# Substitutions in a minibinder against pyridoxamine 5'-phosphate oxidase

The target was pyridoxamine 5'-phosphate oxidase from Mycobacteriaceae.

Target sequence: MMLQELDLLNRAEWMKLVRTASVGRLVFTAQALPAVHLVDFRWWRGDVVIRITDPAVLAATSRNRIVAFEADELDMDLQRGWSVTVVGHAQVITEVPDLMELSTLFSRPSVGGRCDYFVRIKTEKVTGRQLGRNQQSDSTFSATQFGDDQLDGTR

Starting binder sequence: SDDEDDDVETLLTREERREMRRETIKEIERAGGLPPGDPEFIRKFMRQFKKFWPEIKKKLKKAETREEARQLYYDILMILGELALLE

Structure prediction before any mutation:
Amino acid sequence: MMLQELDLLNRAEWMKLVRTASVGRLVFTAQALPAVHLVDFRWWRGDVVIRITDPAVLAATSRNRIVAFEADELDMDLQRGWSVTVVGHAQVITEVPDLMELSTLFSRPSVGGRCDYFVRIKTEKVTGRQLGRNQQSDSTFSATQFGDDQLDGTR
Amino acid sequence: SDDEDDDVETLLTREERREMRRETIKEIERAGGLPPGDPEFIRKFMRQFKKFWPEIKKKLKKAETREEARQLYYDILMILGELALLE
Repeated sequence: MMLQELDLLNRAEWMKLVRTASVGRLVFTAQALPAVHLVDFRWWRGDVVIRITDPAVLAATSRNRIVAFEADELDMDLQRGWSVTVVGHAQVITEVPDLMELSTLFSRPSVGGRCDYFVRIKTEKVTGRQLGRNQQSDSTFSATQFGDDQLDGTR
Repeated sequence: SDDEDDDVETLLTREERREMRRETIKEIERAGGLPPGDPEFIRKFMRQFKKFWPEIKKKLKKAETREEARQLYYDILMILGELALLE
């Protein structure tokens, strides 16, 4: 069992990291079972927006249901990386001006035969974690006093 | 909305716009698993189209090429059709 703890990221830190990614994982409940789907996403107006083409996934994430979203970038050879998890209410975006902006942002495919829907996940609870943060410079340093108290990462 | 189409000078003709609506309805019906010519879907689509036609018209007038106008119109029609499926 790994006794090490991942460092918790503050808001500025995880926000910077999550903006660098465009693919993540949607976690939701379908028929009383957990489901996880790989999704495209963009950070948009302070929230996560995902693109969904599967009608079953759309139905499971509509009507203000609570979902989770996770994005990460991990390099296990270098023992470095980050993970950001967002939990919040999900709603389908239906305002035409917003949909036009999002279609451009996601570079809507011109291929026929599919419908693109955009779901906004409100950033109600966010947890950011970093592997390898300050391993060389931080383990014996008093700065851990402020960050560690805030992060409580010892357990 | 056909009445509003009659008064519009754009790079797309009235007949082209009408055909694109028909083709988009077919495309969305296929993607959404609806039967061809579904009356309820067509009614919902046309309601969305009529509601947003003033904005569509403004954007089409600003297009500089026929290719740009076609792409813009197609993109908007797809959005309106997707909204109609949500209803």

All structures and binding changes described here were computed, and none was measured.

## Lys59Leu and Met78Arg

The affinity of the Lys59Leu/Met78Arg variant was estimated to be far lower than that of the starting design. Lys59, on binder helix 2, had rested against target Met100, while Met78, on helix 3, had grazed target Arg108 and Arg114. The variant could not be placed reliably on the target. Charge repulsion at Arg78 may have contributed, but neither substitution was tested alone.

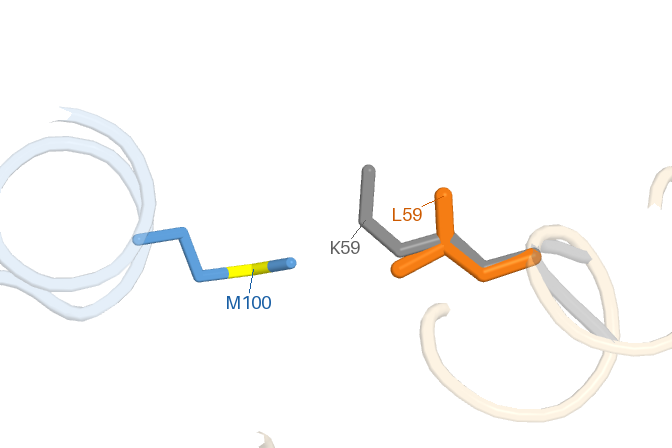
Lys59Leu laid onto the earlier pose near target Met100, with the old side chain gray, the new one orange and the target residue blue. Dashes in these pictures mark polar contacts in a single prediction; the discussion ignores those that don't recur across predictions.

## Ile79Tyr

Checked in silico, Ile79Tyr looked like a severe downgrade. Ile79, on binder helix 3, had made hydrophobic contact with Leu99 and Met100 on a target helix. No dependable complex emerged with tyrosine, whose larger ring and polar hydroxyl probably suited this patch poorly.

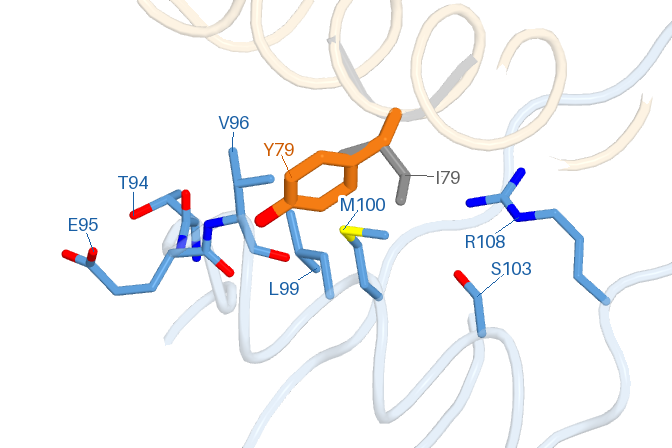
Ile79Tyr laid onto the earlier pose, near target Val96, Leu99 and Met100.

## Ala31Thr

Where Ala31Thr was made, predicted affinity fell steeply. Ala31, on binder helix 1, had sat against target loop residues Gly113 and Arg114, and the variant's binding position was uncertain. Threonine branches close to the backbone and may have crowded that loop.

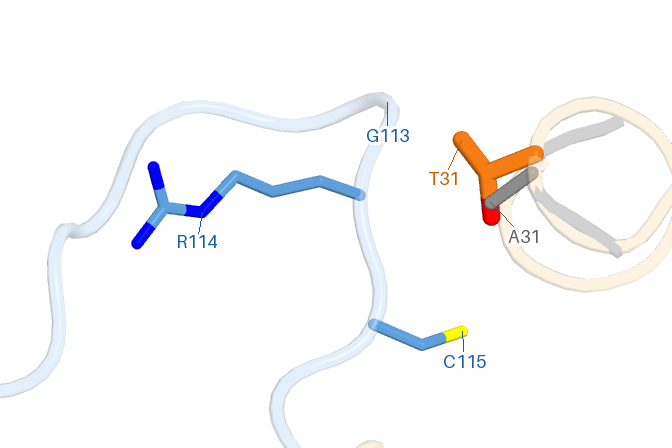
Ala31Thr laid onto the earlier pose, beside target Gly113, Arg114 and Cys115.

## Asp75Thr

Predicted affinity for Asp75Thr was classed as improved, and this variant replaced the starting design as the current lead. On binder helix 3, the aspartate had brushed target Arg108, whereas the threonine lightly met target Ser103. Such marginal contacts did not explain the gain.

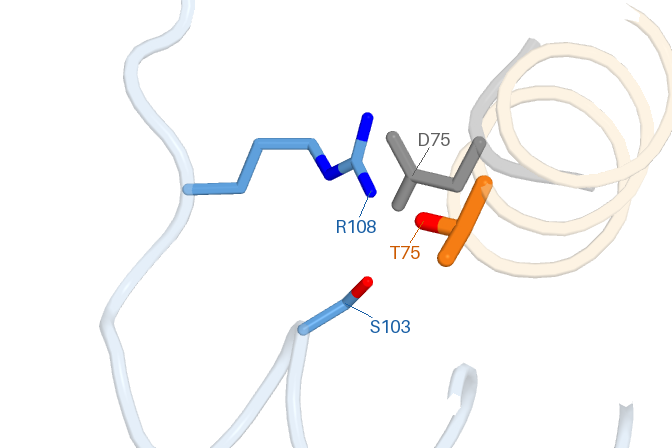
Asp75Thr with target Ser103 and Arg108.

## Leu83Phe

Benchmarked against the current lead, the Leu83Phe variant ranked far lower for predicted binding. Leu83, on binder helix 3, had nestled against target Thr94 and Leu99. Phenylalanine preserved hydrophobicity yet gave no reliable complex, suggesting that side-chain shape mattered here.

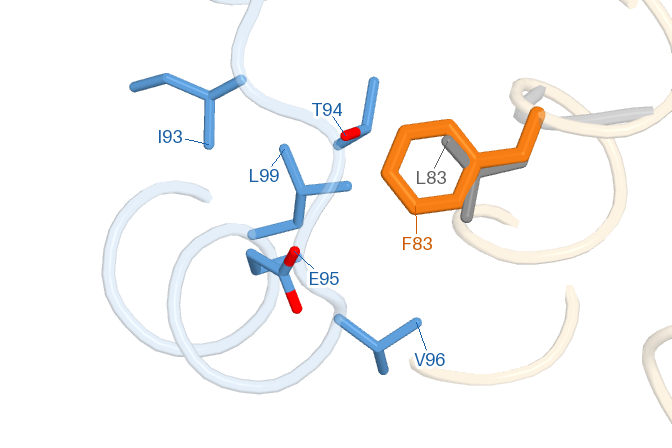
Leu83Phe laid onto the earlier pose, near target Thr94 and Leu99.

## Phe52Tyr and Glu82Trp

Phe52Tyr with Glu82Trp amounted to a large downgrade in modelled binding. Phe52, on binder helix 2, had contacted target Val96. Glu82, on helix 3, had formed a salt bridge with target Arg108, lain against Cys115, Asp116 and Tyr117, and hydrogen-bonded to the Asp116 backbone. The variant had no well-defined placement, and added bulk at either site could have been responsible.

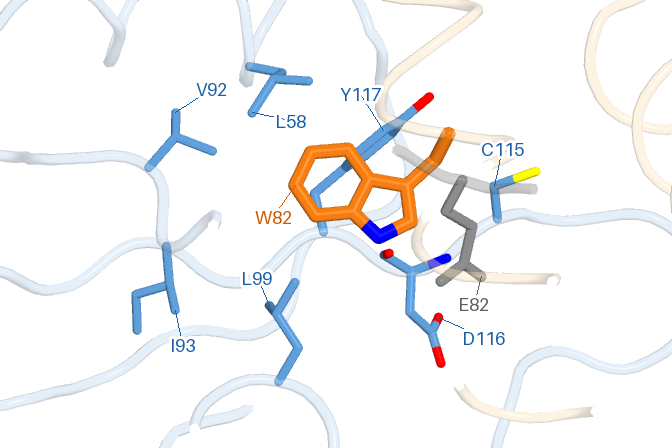
Glu82Trp with target residues including Cys115, Asp116 and Tyr117.

## Ala31Glu and Leu86Phe

The Ala31Glu/Leu86Phe variant's affinity was estimated to be far below that of the current lead. Binder Ala31 had touched target Arg114, and Leu86, near the end of helix 3, had leaned on target Tyr117. Although glutamate could in principle pair with arginine, no credible arrangement was found, and the effects of the two enlargements could not be separated.

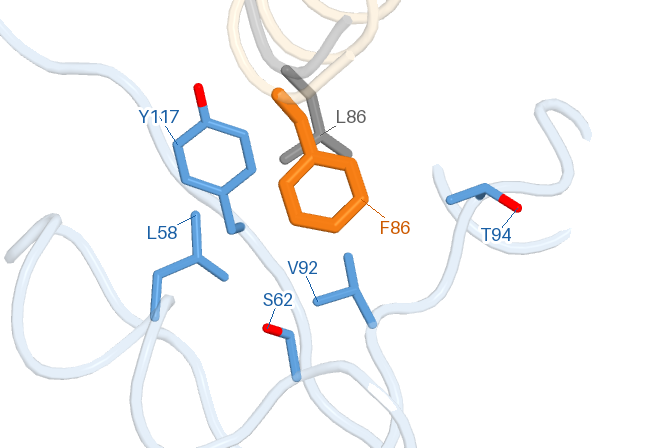
Leu86Phe with target residues including Leu58, Val92 and Tyr117.

## Ala31Gln and Glu82Trp

In silico, Ala31Gln with Glu82Trp looked like a major step down. Both binder positions had faced the same target loop, Ala31 at Arg114 and Glu82 at Cys115 and Asp116. The new contacts could not be assigned, but either larger side chain may have obstructed the approach to that loop.

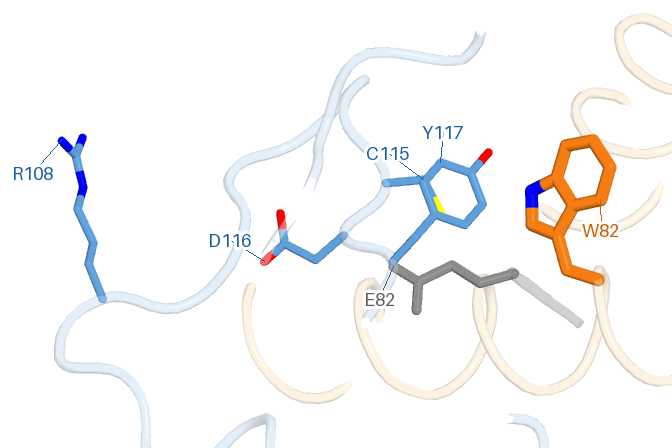
Glu82Trp with target Arg108, Cys115, Asp116 and Tyr117.

## Arg30Thr

With Arg30Thr, predicted affinity was roughly preserved, and the substitution was not carried forward. Neither side chain at this position on binder helix 1 engaged the target consistently, which probably explained the indifference to size and charge.

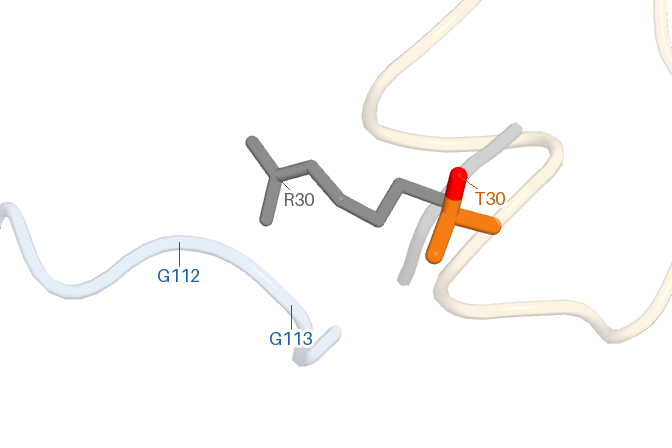
Arg30Thr with target Gly112 and Gly113.

## Ile79Met and Glu82Arg

Computed affinity for Ile79Met with Glu82Arg was classed as severely compromised. In the current lead, binder Ile79 fitted against target Val96, Leu99 and Met100, and binder Glu82 paired with target Arg108. The variant's geometry was unresolved. Both the charge reversal and the exchange of a branched side chain for a flexible one were plausible causes.

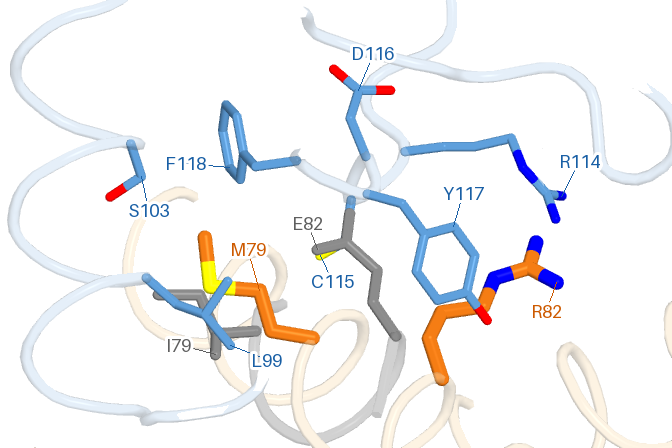
Glu82Arg and Ile79Met with target residues including Leu99, Asp116 and Tyr117.

## Arg30Ser and Ile79Met

Against the current lead, the Arg30Ser/Ile79Met variant ranked much lower for predicted binding. No trustworthy complex was obtained. Binder Arg30 had made no lasting contact and had tolerated threonine, so a poor fit of methionine against target Val96, Leu99 and Met100 seemed the likelier cause, although it was not isolated.

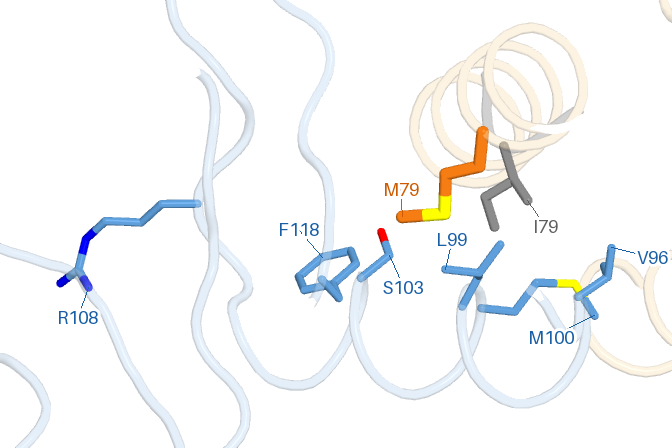
Ile79Met with target residues including Val96, Leu99 and Met100.

## Glu82Ala

Glu82Ala represented an upgrade to predicted binding and joined Asp75Thr in the current lead. Alanine gave up the salt bridge to target Arg108 and the hydrogen bond to Asp116. It stayed against target Cys115 and Tyr117, and its backbone hydrogen-bonded to Tyr117. A close fit, without the cost of partly burying a charge, may have outweighed the lost polar interactions.

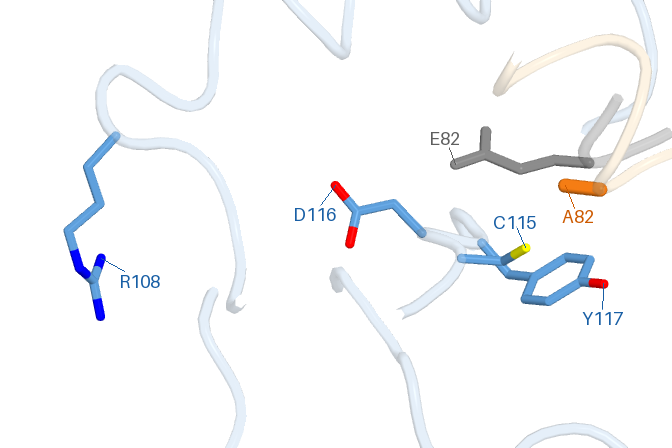
Glu82Ala with target Arg108, Cys115, Asp116 and Tyr117.

## Met78Trp and Leu86Asn

The affinity of the Met78Trp/Leu86Asn variant was estimated to be much lower than that of the current lead. Binder Met78 had skimmed target Arg114 and Cys115, while binder Leu86 had lain against target Tyr117. The variant lacked a convincing binding mode, perhaps because tryptophan crowded the loop or because asparagine removed a hydrophobic contact.

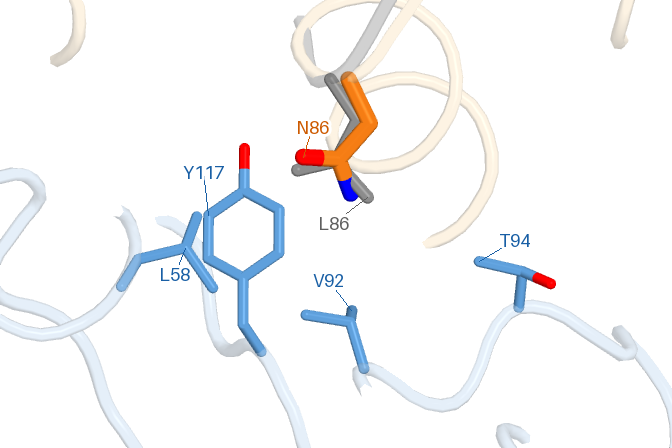
Leu86Asn laid onto the earlier pose, near target Leu58, Val92, Thr94 and Tyr117.

## Ala82Tyr

Evaluated computationally, Ala82Tyr appeared to be a large downgrade. The binder's alanine had sat close enough to target Cys115 and Tyr117 for its backbone to hydrogen-bond to the latter. Tyrosine left the complex ill-defined, consistent with too little room for a ring.

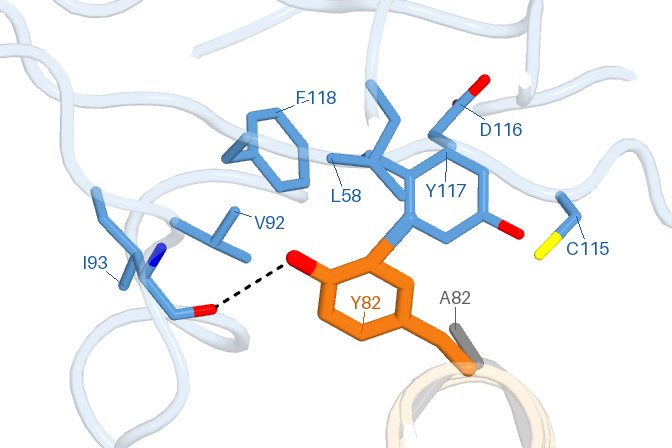
Ala82Tyr with target residues including Cys115, Asp116 and Tyr117.

## Ala31Gln

Where Ala31Gln was made alone, predicted affinity declined, and the current lead was retained. Glutamine kept the contact with target Arg114, reached Cys115 and hydrogen-bonded to its backbone. These added contacts did not account for the loss, though confining a longer side chain beside the loop may have carried a cost.

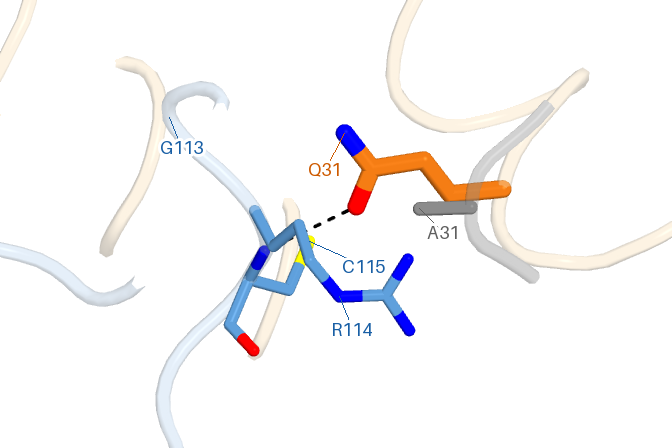
Ala31Gln with target Gly113, Arg114 and Cys115.

## Ala31Leu and Ala82Leu

Modelled affinity for Ala31Leu with Ala82Leu was classed as heavily compromised. Binder Ala31 had adjoined target Arg114, and binder Ala82 had adjoined target Cys115 and Tyr117. The variant could not be positioned with confidence, suggesting that even nonpolar bulk was unwelcome at one or both sites.

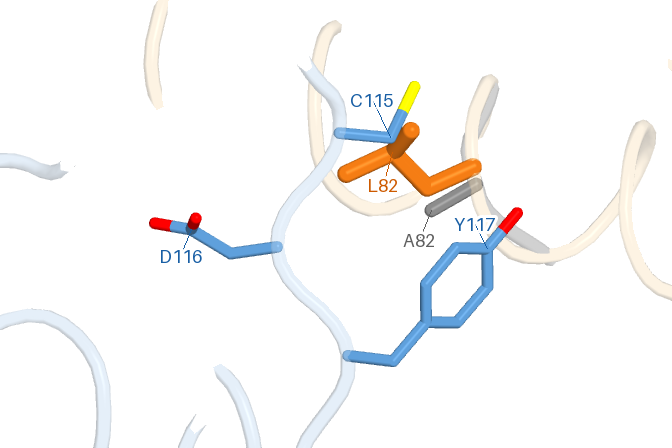
Ala82Leu laid onto the earlier pose, beside target Cys115, Asp116 and Tyr117.

## Gly32His and Phe52Asn

Compared with the current lead, the Gly32His/Phe52Asn variant ranked higher for predicted binding, and both substitutions were kept. Gly32, on binder helix 1, had made no persistent contact, whereas histidine lay along target Arg114 and Cys115 and hydrogen-bonded to the Cys115 backbone. Asn52 met target Val96, as phenylalanine had.

Elsewhere in the binder, Ala31 gained a backbone hydrogen bond to target Arg114, Leu72 reached target Met100, and Met78 settled against target Gly113. The histidine contacts offered a plausible explanation, but the gain could be assigned only to the pair.

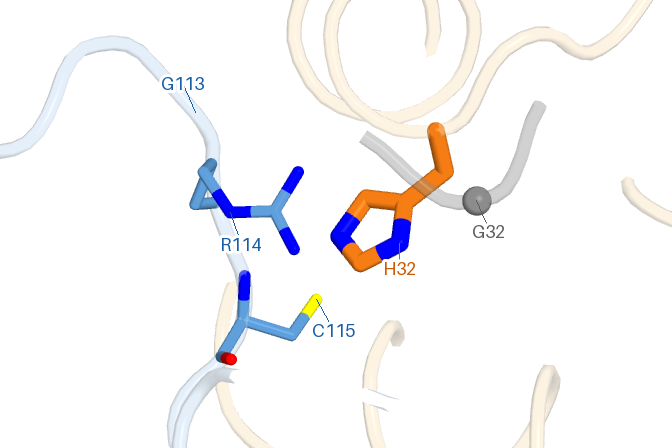
Gly32His with target Gly113, Arg114 and Cys115.

## The design with Gly32His, Phe52Asn, Asp75Thr and Glu82Ala

The best design overall carried these four substitutions. It ranked far above the starting design for predicted binding, and its interface was modelled with confidence.

Final binder sequence: SDDEDDDVETLLTREERREMRRETIKEIERAHGLPPGDPEFIRKFMRQFKKNWPEIKKKLKKAETREEARQLYYTILMILGALALLE

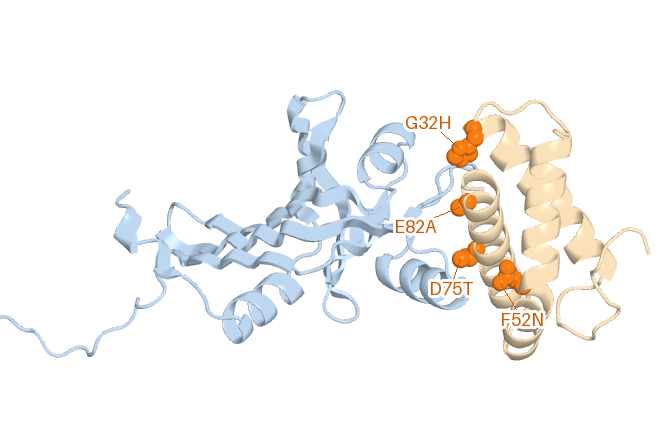
The whole final complex, with the target pale blue, the binder pale orange and side chains that differ from the start as orange spheres.

## What the predictions favored

The predictions favored branched aliphatic side chains along binder helix 3. Ile76, Ile79 and Leu83 together covered target Thr94, Leu99 and Met100, and Leu86 met target Tyr117. Binder Lys59 and Leu72 also contacted target Met100, and binder Asn52 contacted target Val96. Threonine was preferred to aspartate at binder position 75, for reasons that remained unclear.

Along target Gly113 to Tyr117, the predictions favored alanine at binder positions 31 and 82, probably because a small side chain let the backbone approach and form hydrogen bonds. Binder Glu27, Ile28, Met78 and His32 completed this surface, with the histidine supported only in combination with Asn52.

The clearest changes to avoid in the binder were aromatic rings at positions 79, 82 and 83 and larger side chains at position 31. Close fit appeared to matter more than extra polar contacts, since predicted binding rose when the salt bridge at position 82 was removed and fell when glutamine added a hydrogen bond at position 31.